Designing an antibody Fv against an AlpA family phage regulatory protein

The target is an AlpA family phage regulatory protein from Betaproteobacteria: MTTPIYLDRAGAAACVSLSESTIERMVREGKFPKPRQLSGARVGWLYRELLEWAEARPVSELPPPENTGARKGRRAAQDDAASCSQ

The starting Fv, with its heavy (HC) and light (LC) chains each numbered sequentially: VH: QVQLVQSGAEVKKPGSSVKVSCKASGGDFSNYAMSWVRQAPGQGLEYLGWIIAIIDLTKYNEKFKGRVTITADKSTSTAYMELSSLRSEDTAVYYCARMVNFIVLLDNSAYWGQGTMVTVSS VL: DVVMTQSPLSLPVTLGQPASISCRSSQSLLDGFGINSLYWFQQRPGQSPRRLIYKGSNRDSGVPDRFSGSGSGTDFTLKISRVEAEDVGVYYCMQTRDGPFTFGQGTKLEIK

Predicted complex (target, then binder):
């Protein structure tokens, strides 16, 4: 039997490798799972819903960032939504 | 009453690795974030990363990318931090700590291990 | 990374007098629910750190009520209403609003 796991905002953000401000914005835009009201003023994200959201992300169509000699000092990597499951 | 007991002091050569253990007793282990923090002699605190064992979620300070690995063994309530490719500037006391809580409705008490001195010298 | 700047870095205080430690972050620690992701720790000489304050102003169990945390957004203060000998040590603020978690430089409190 598995007890439901509810992550606070920091945990939810960490789980999907996004910033807290990003997930807050995406909740307002309807693009991220809404937190559940638990007890009093406490809210939390159901871990299973975060997993389902992460697994439903479209596969990226962007090519890997290019790494040219003129731009070697530039940031080339981007974070996509990441699975928080292991 | 939760206690965090760390492995003993270590002396290492540059280029080697160290693995520090942190055994929790007296309370739940796997539901809580276990953080790793270090302190060079006479210096401030520096965050390394954390793990929540029940969901196998780890996060690392990007400064240590590729050199730090944080793991946990739920059956022994023990967290581990391994730092590879050691340099003299990695000489520090390494702490495990339960100091932040990401899972709602859990006890928010904080606990720190006693620290593990790691000395890196030629 | 969020930079946490403490002042003063050295704080000599007369026993029984108040002490105040400032912590400033390079970005707001206040979230959309009114929670500040800011923590205060005390490290006595030769000891592991100890959490005093969590989420801006909440005092941990067992922490004397002479300790209080205040502030919001980017500016935070730890106050000790009457310094006692046992308060000697280094005090750190820490943020968890954005990874990685980062500490201030520390404020060394001494009895003068």

All structures and binding effects described here are predicted by computation, and none has been measured.

Step 1. We begin with HC p.Leu105Trp / LC p.Gly32Arg. HC Leu105, in CDR-H3, rests against target Leu38 and Arg42, while LC Gly32, in CDR-L1, grazes target Glu24. The variant scores below its parent, the starting design, and is dropped. No reliable pose emerges, so crowding by the two larger side chains is only a guess.

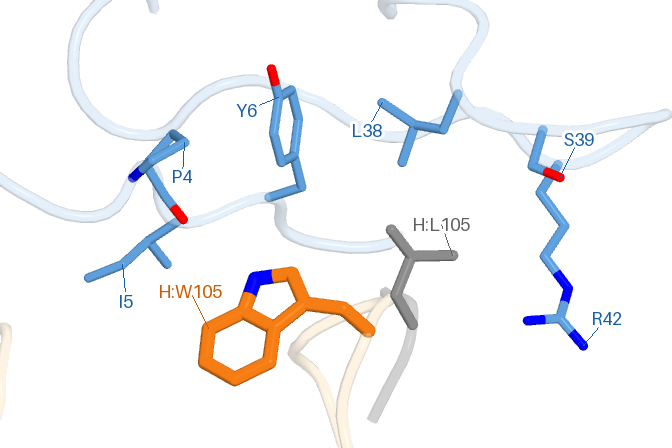
HC p.Leu105Trp near target Tyr6, Leu38 and Arg42, with the old side chain gray, the new one orange and target residues blue. In every panel, a dashed line is a polar contact in that particular model; a bond that most other predictions lack is treated as absent in the text.

Step 2. HC p.Ile103Pro / HC p.Val104Ile changes two neighbors in CDR-H3. Ile103 lies against target Ile5 and Leu7; Val104 touches target Tyr6, Asp8 and Leu38 and shares a backbone hydrogen bond with that tyrosine. The pair scores far below the parent. The complex cannot be modelled with confidence, but proline restricts the backbone and may distort the stretch that pairs with the target.

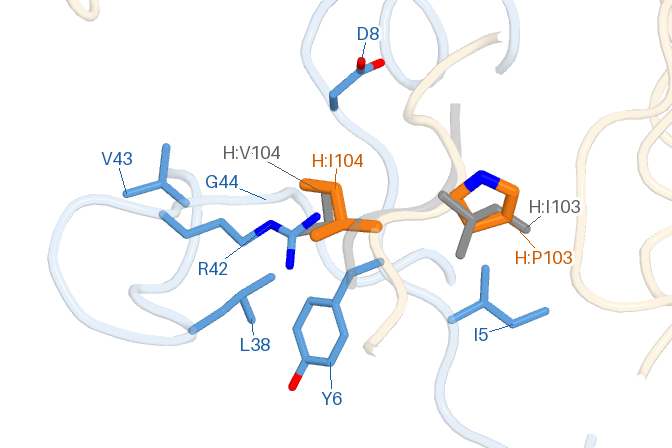
HC p.Ile103Pro / HC p.Val104Ile beside target Ile5, Tyr6, Asp8 and Leu38.

Step 3. Next comes HC p.Ile103Phe / LC p.Arg97Leu. HC Ile103 contacts target Ile5 and Leu7, and LC Arg97, in CDR-L3, forms salt bridges with target Glu20 and Glu24 while lying near target Arg9. This variant also scores far below the parent. There is no dependable pose to inspect; a poorly fitting ring at HC 103 is one possible cause.

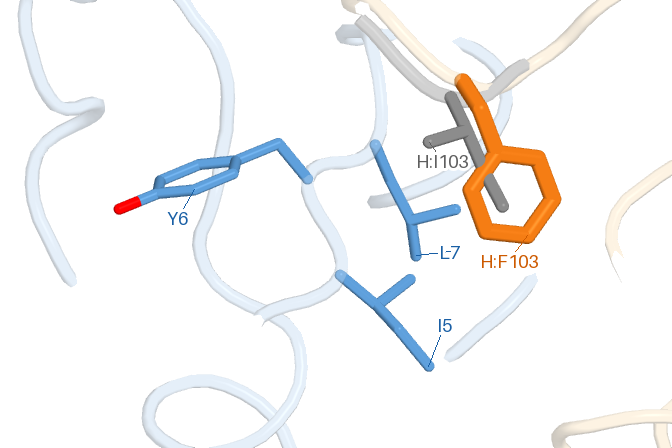
HC p.Ile103Phe with target Ile5, Tyr6 and Leu7.

Step 4. Consider HC p.Ile55Leu / LC p.Arg59Leu. HC Ile55, in CDR-H2, sits against target Leu7 and Tyr47, whereas LC Arg59, in CDR-L2, has no lasting contact. The variant scores about level with the parent, which is retained. HC Leu55 keeps both partners and adds target Ile5, LC Leu59 stays unengaged, and HC Leu105 loses target Leu38. The packing gained and lost may cancel.

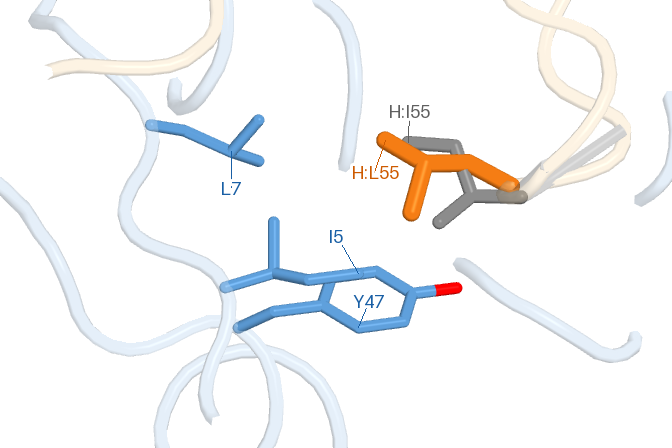
HC p.Ile55Leu near target Ile5, Leu7 and Tyr47, with the old binder overlaid on the new pose.

Step 5. Three mutations arrive together: HC p.Asn31Tyr / HC p.Leu105Asp / LC p.Gly99Ala. HC Leu105 contacts target Leu38 and Arg42, but neither HC Asn31 (CDR-H1) nor LC Gly99 (CDR-L3) has a steady partner. The combination scores above the parent and replaces it. HC Tyr31 now leans on target Ile5, HC Asp105 forms a salt bridge with target Arg42, and LC Ala99 remains free. Both added packing and charge pairing plausibly help, though their shares cannot be separated.

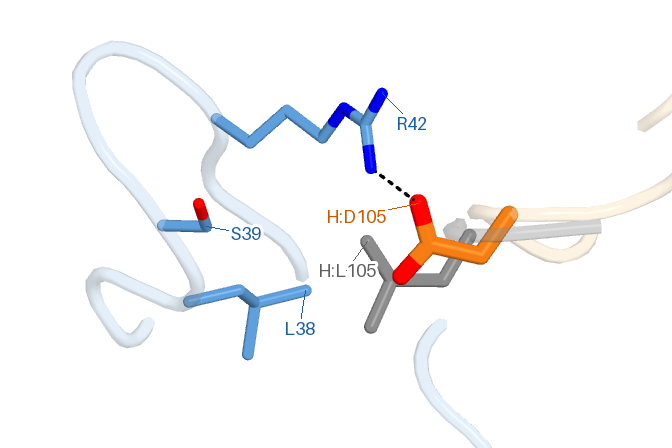
HC p.Leu105Asp beside target Leu38, Ser39 and Arg42.

Step 6. The mutations are HC p.Phe102Val / LC p.Ser37Tyr. HC Phe102, in CDR-H3, covers target Ala10 and Gly11 and makes a backbone hydrogen bond with target Asp8; LC Ser37, in CDR-L1, has no regular contact. The result is roughly a tie, so the parent stays. HC Val102 keeps the hydrogen bond without the packing, and LC Tyr37 brushes target Arg9. Elsewhere, HC Lys59 loses its hydrogen bonds while HC Trp50 and LC Phe33 gain packing, perhaps in compensation.

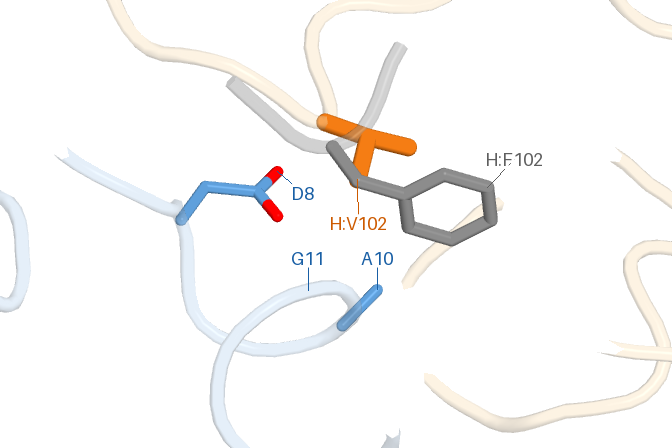
HC p.Phe102Val with target Asp8, Ala10 and Gly11.

Step 7. HC p.Leu57Val / HC p.Lys59Gly alters CDR-H2. Leu57 rests on target Ala14 and Cys15, and Lys59 touches that alanine and hydrogen-bonds to its backbone and to target Ser17. The variant scores far below the parent. HC Val57 reaches only target Cys15, and HC Gly59 holds nothing. The shorter residues probably give up too much contact with this target helix and the loop after it.

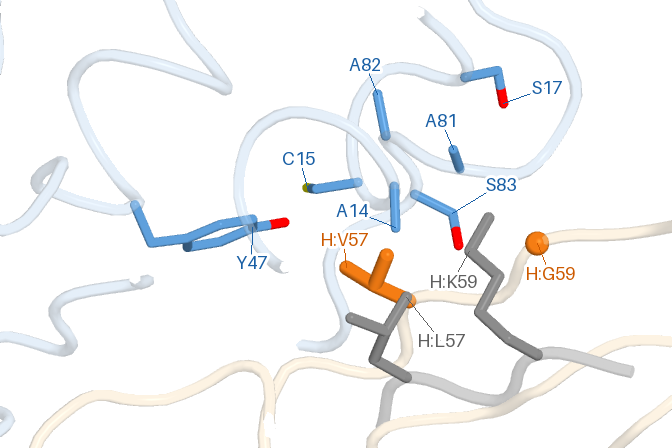
HC p.Leu57Val / HC p.Lys59Gly near target Ala14, Cys15 and Ser17.

Step 8. LC p.Ser37Gln / LC p.Arg97His replaces the unengaged serine and the arginine that pairs with target Glu20 and Glu24. Together they score below the parent. LC Gln37 finds no partner, and LC His97 only skims target Glu20. Histidine is shorter and mostly uncharged, which would account for the missing salt bridges, but this pair does not establish that their loss causes the drop.

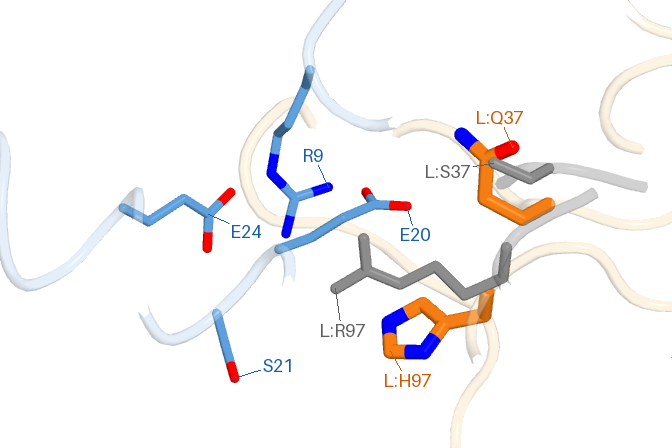
LC p.Ser37Gln / LC p.Arg97His with target Arg9, Glu20, Ser21 and Glu24.

Step 9. In HC p.Asn101Ile / LC p.Ser37Asp, the old CDR-H3 asparagine just reaches target Asp8, and the serine makes no stable contact. The new design scores far below the parent. HC Ile101 still only grazes target Asp8, while LC Asp37 lands near target Glu20. Repulsion between like charges is a likely cost, and a nonpolar group beside target Asp8 may be another.

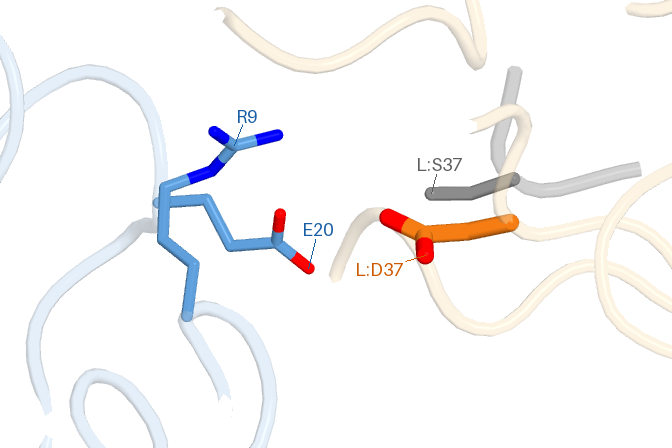
LC p.Ser37Asp with target Arg9 and Glu20.

Step 10. HC p.Ile54Val / HC p.Ile103Val takes one carbon from each of two isoleucines. Ile54, in CDR-H2, touches target Ile5, and Ile103 touches target Ile5 and Leu7. The variant scores below the parent. Both valines keep target Ile5, but HC Val103 no longer reaches target Leu7, suggesting that this hydrophobic patch is less well filled.

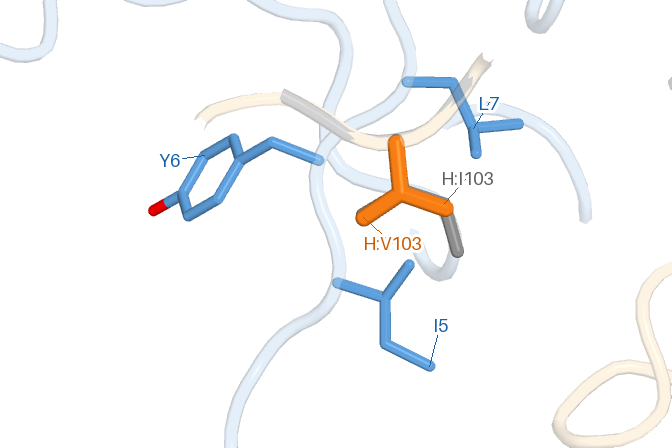
HC p.Ile103Val beside target Ile5, Tyr6 and Leu7.

Step 11. Now take HC p.Leu57Tyr / LC p.Phe33Leu. HC Leu57 lies on target Ala14 and Cys15, and LC Phe33, in CDR-L1, on target Val43. These mutations score far below the parent. No trustworthy pose is available to explain why, although tyrosine may be too bulky for the space against the helix.

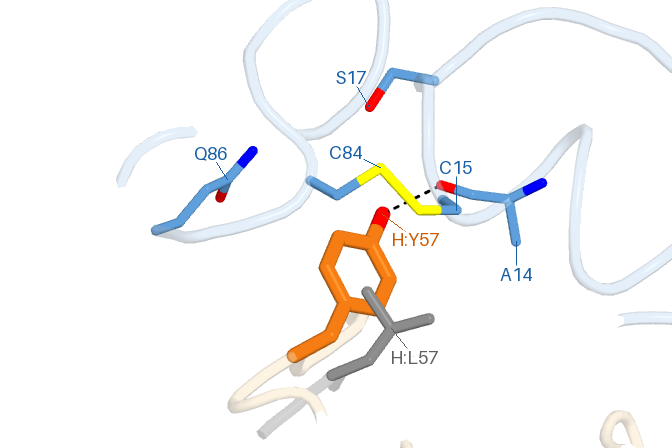
HC p.Leu57Tyr near target Ala14, Cys15 and Ser17.

Step 12. The next pair is HC p.Asp56Thr / LC p.Lys55Arg. HC Asp56, in CDR-H2, meets the target's C-terminal Gln86, and LC Lys55, in CDR-L2, has no consistent partner. The variant scores below the parent. HC Thr56 keeps the contact and LC Arg55 lightly touches target Asp8, which leaves the decline unexplained.

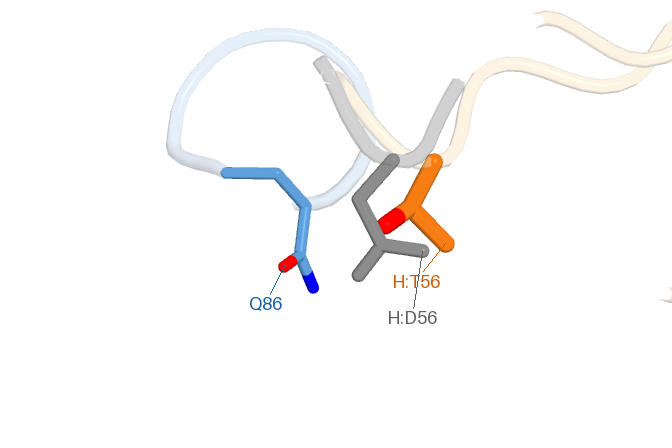
HC p.Asp56Thr with target Gln86.

Step 13. We turn to HC p.Ile55Leu / LC p.Phe33Glu. In the current parent, HC Ile55 contacts target Tyr47 and LC Phe33 contacts target Val43. The pair scores above the parent, and both mutations are carried forward. HC Leu55 adds target Ile5, while LC Glu33 lies along target Arg9 and forms a salt bridge with it. Since HC p.Ile55Leu was part of a tie in step 4, the charge pair is the likelier contributor, but neither mutation is tested alone.

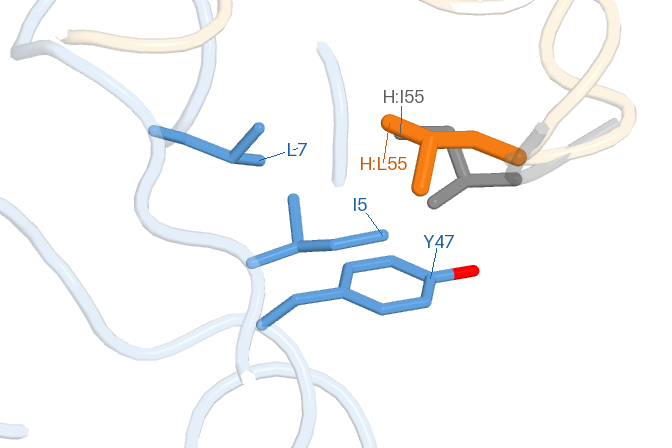
HC p.Ile55Leu beside target Ile5, Leu7 and Tyr47.

Step 14. HC p.Ile103Trp / LC p.Thr96His / LC p.Arg97Asn changes both CDR3 loops. HC Ile103 sits on target Ile5 and Leu7, LC Thr96 grazes target Glu20, and LC Arg97 bridges to target Glu20 and Glu24. The trio scores below the parent. The pose shifts: HC Trp103 spreads across target Pro4 through Leu7 and Tyr47, while HC Tyr31, Ile54 and Leu55 all lose target Ile5. LC His96 brushes target Ala10, and LC Asn97 loses contact. The large ring seems to gain its contacts at its neighbors' expense, though the LC changes may also matter.

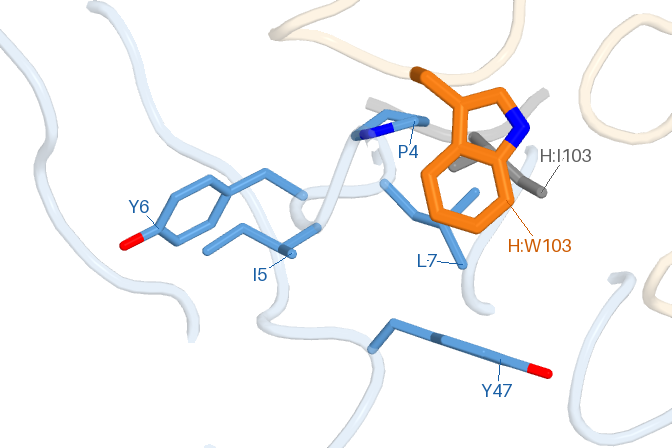
HC p.Ile103Trp near target Pro4 through Leu7 and Tyr47, with the old binder overlaid on the new pose.

Step 15. The mutations are HC p.Leu55Ile / HC p.Thr58Ile / LC p.Arg97Leu. HC Leu55 touches target Ile5 and Tyr47, HC Thr58 (CDR-H2) has no steady partner, and LC Arg97 pairs with target Glu20 and Glu24. The variant scores about the same as the parent and is not adopted. HC Ile55 adds target Leu7, HC Ile58 stays free, LC Leu97 scarcely reaches target Glu20, and LC Asp31 loses its salt bridge to target Arg9. Extra packing may offset the lost bridges, or they may be worth less than they appear. This also points toward HC Phe103 as the main problem in step 3.

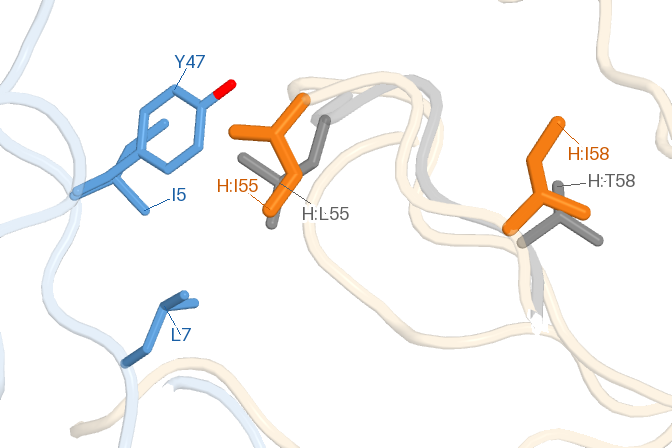
HC p.Leu55Ile / HC p.Thr58Ile with target Ile5, Leu7 and Tyr47.

Step 16. HC p.Ile54Val / LC p.Glu33Asp shortens the isoleucine resting on target Ile5 and the glutamate paired with target Arg9. It scores on a par with the parent, which is kept. HC Val54 retains its contact, and LC Asp33 keeps the salt bridge without the packing. Charge thus appears to matter more than length at LC 33, and HC Val103 becomes the likelier cause of the decline in step 10.

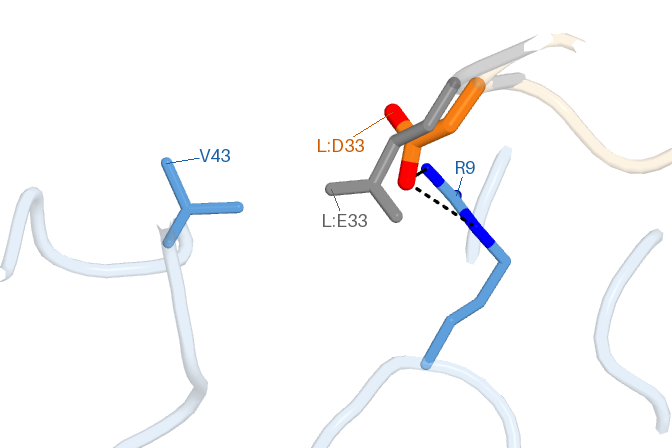
LC p.Glu33Asp beside target Arg9 and Val43.

The best design comes from step 13 and carries HC p.Asn31Tyr / HC p.Ile55Leu / HC p.Leu105Asp / LC p.Phe33Glu / LC p.Gly99Ala. It scores far above the starting design, and its interface is predicted with moderate confidence.

Its sequence is: VH: QVQLVQSGAEVKKPGSSVKVSCKASGGDFSYYAMSWVRQAPGQGLEYLGWIIAILDLTKYNEKFKGRVTITADKSTSTAYMELSSLRSEDTAVYYCARMVNFIVDLDNSAYWGQGTMVTVSS VL: DVVMTQSPLSLPVTLGQPASISCRSSQSLLDGEGINSLYWFQQRPGQSPRRLIYKGSNRDSGVPDRFSGSGSGTDFTLKISRVEAEDVGVYYCMQTRDAPFTFGQGTKLEIK

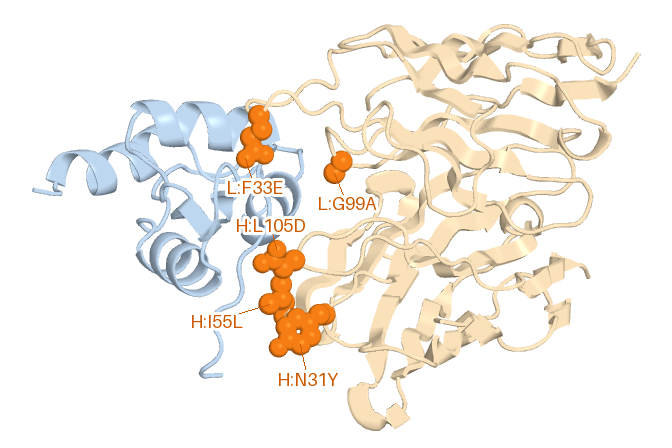
The whole final complex, with the target pale blue, the binder pale orange and side chains that differ from the start as orange spheres.

What does this target want from a binder? The predictions favor a snug hydrophobic cluster over target Ile5, Leu7 and Tyr47: tyrosine at HC 31, isoleucine or valine at HC 54, leucine or isoleucine at HC 55, and isoleucine at HC 103. Alongside it, HC 102 and 104 pair with the backbone of target Asp8 and Tyr6, while HC Trp50, Leu57 and Lys59 hold target Ala14, Cys15 and Ser17. They also favor acids facing the target's arginines: aspartate at HC 105 for Arg42, and glutamate or aspartate at LC 33, beside LC Asp31, for Arg9. LC Arg97 complements target Glu20 and Glu24, although leucine is tolerated in one combination.

The predictions disfavor designs with proline, valine or an aromatic ring at HC 103, tryptophan at HC 105, a resized HC 57, glycine at HC 59, or an acid at LC 37 near target Glu20. Because every step combines mutations, each of these preferences remains an inference.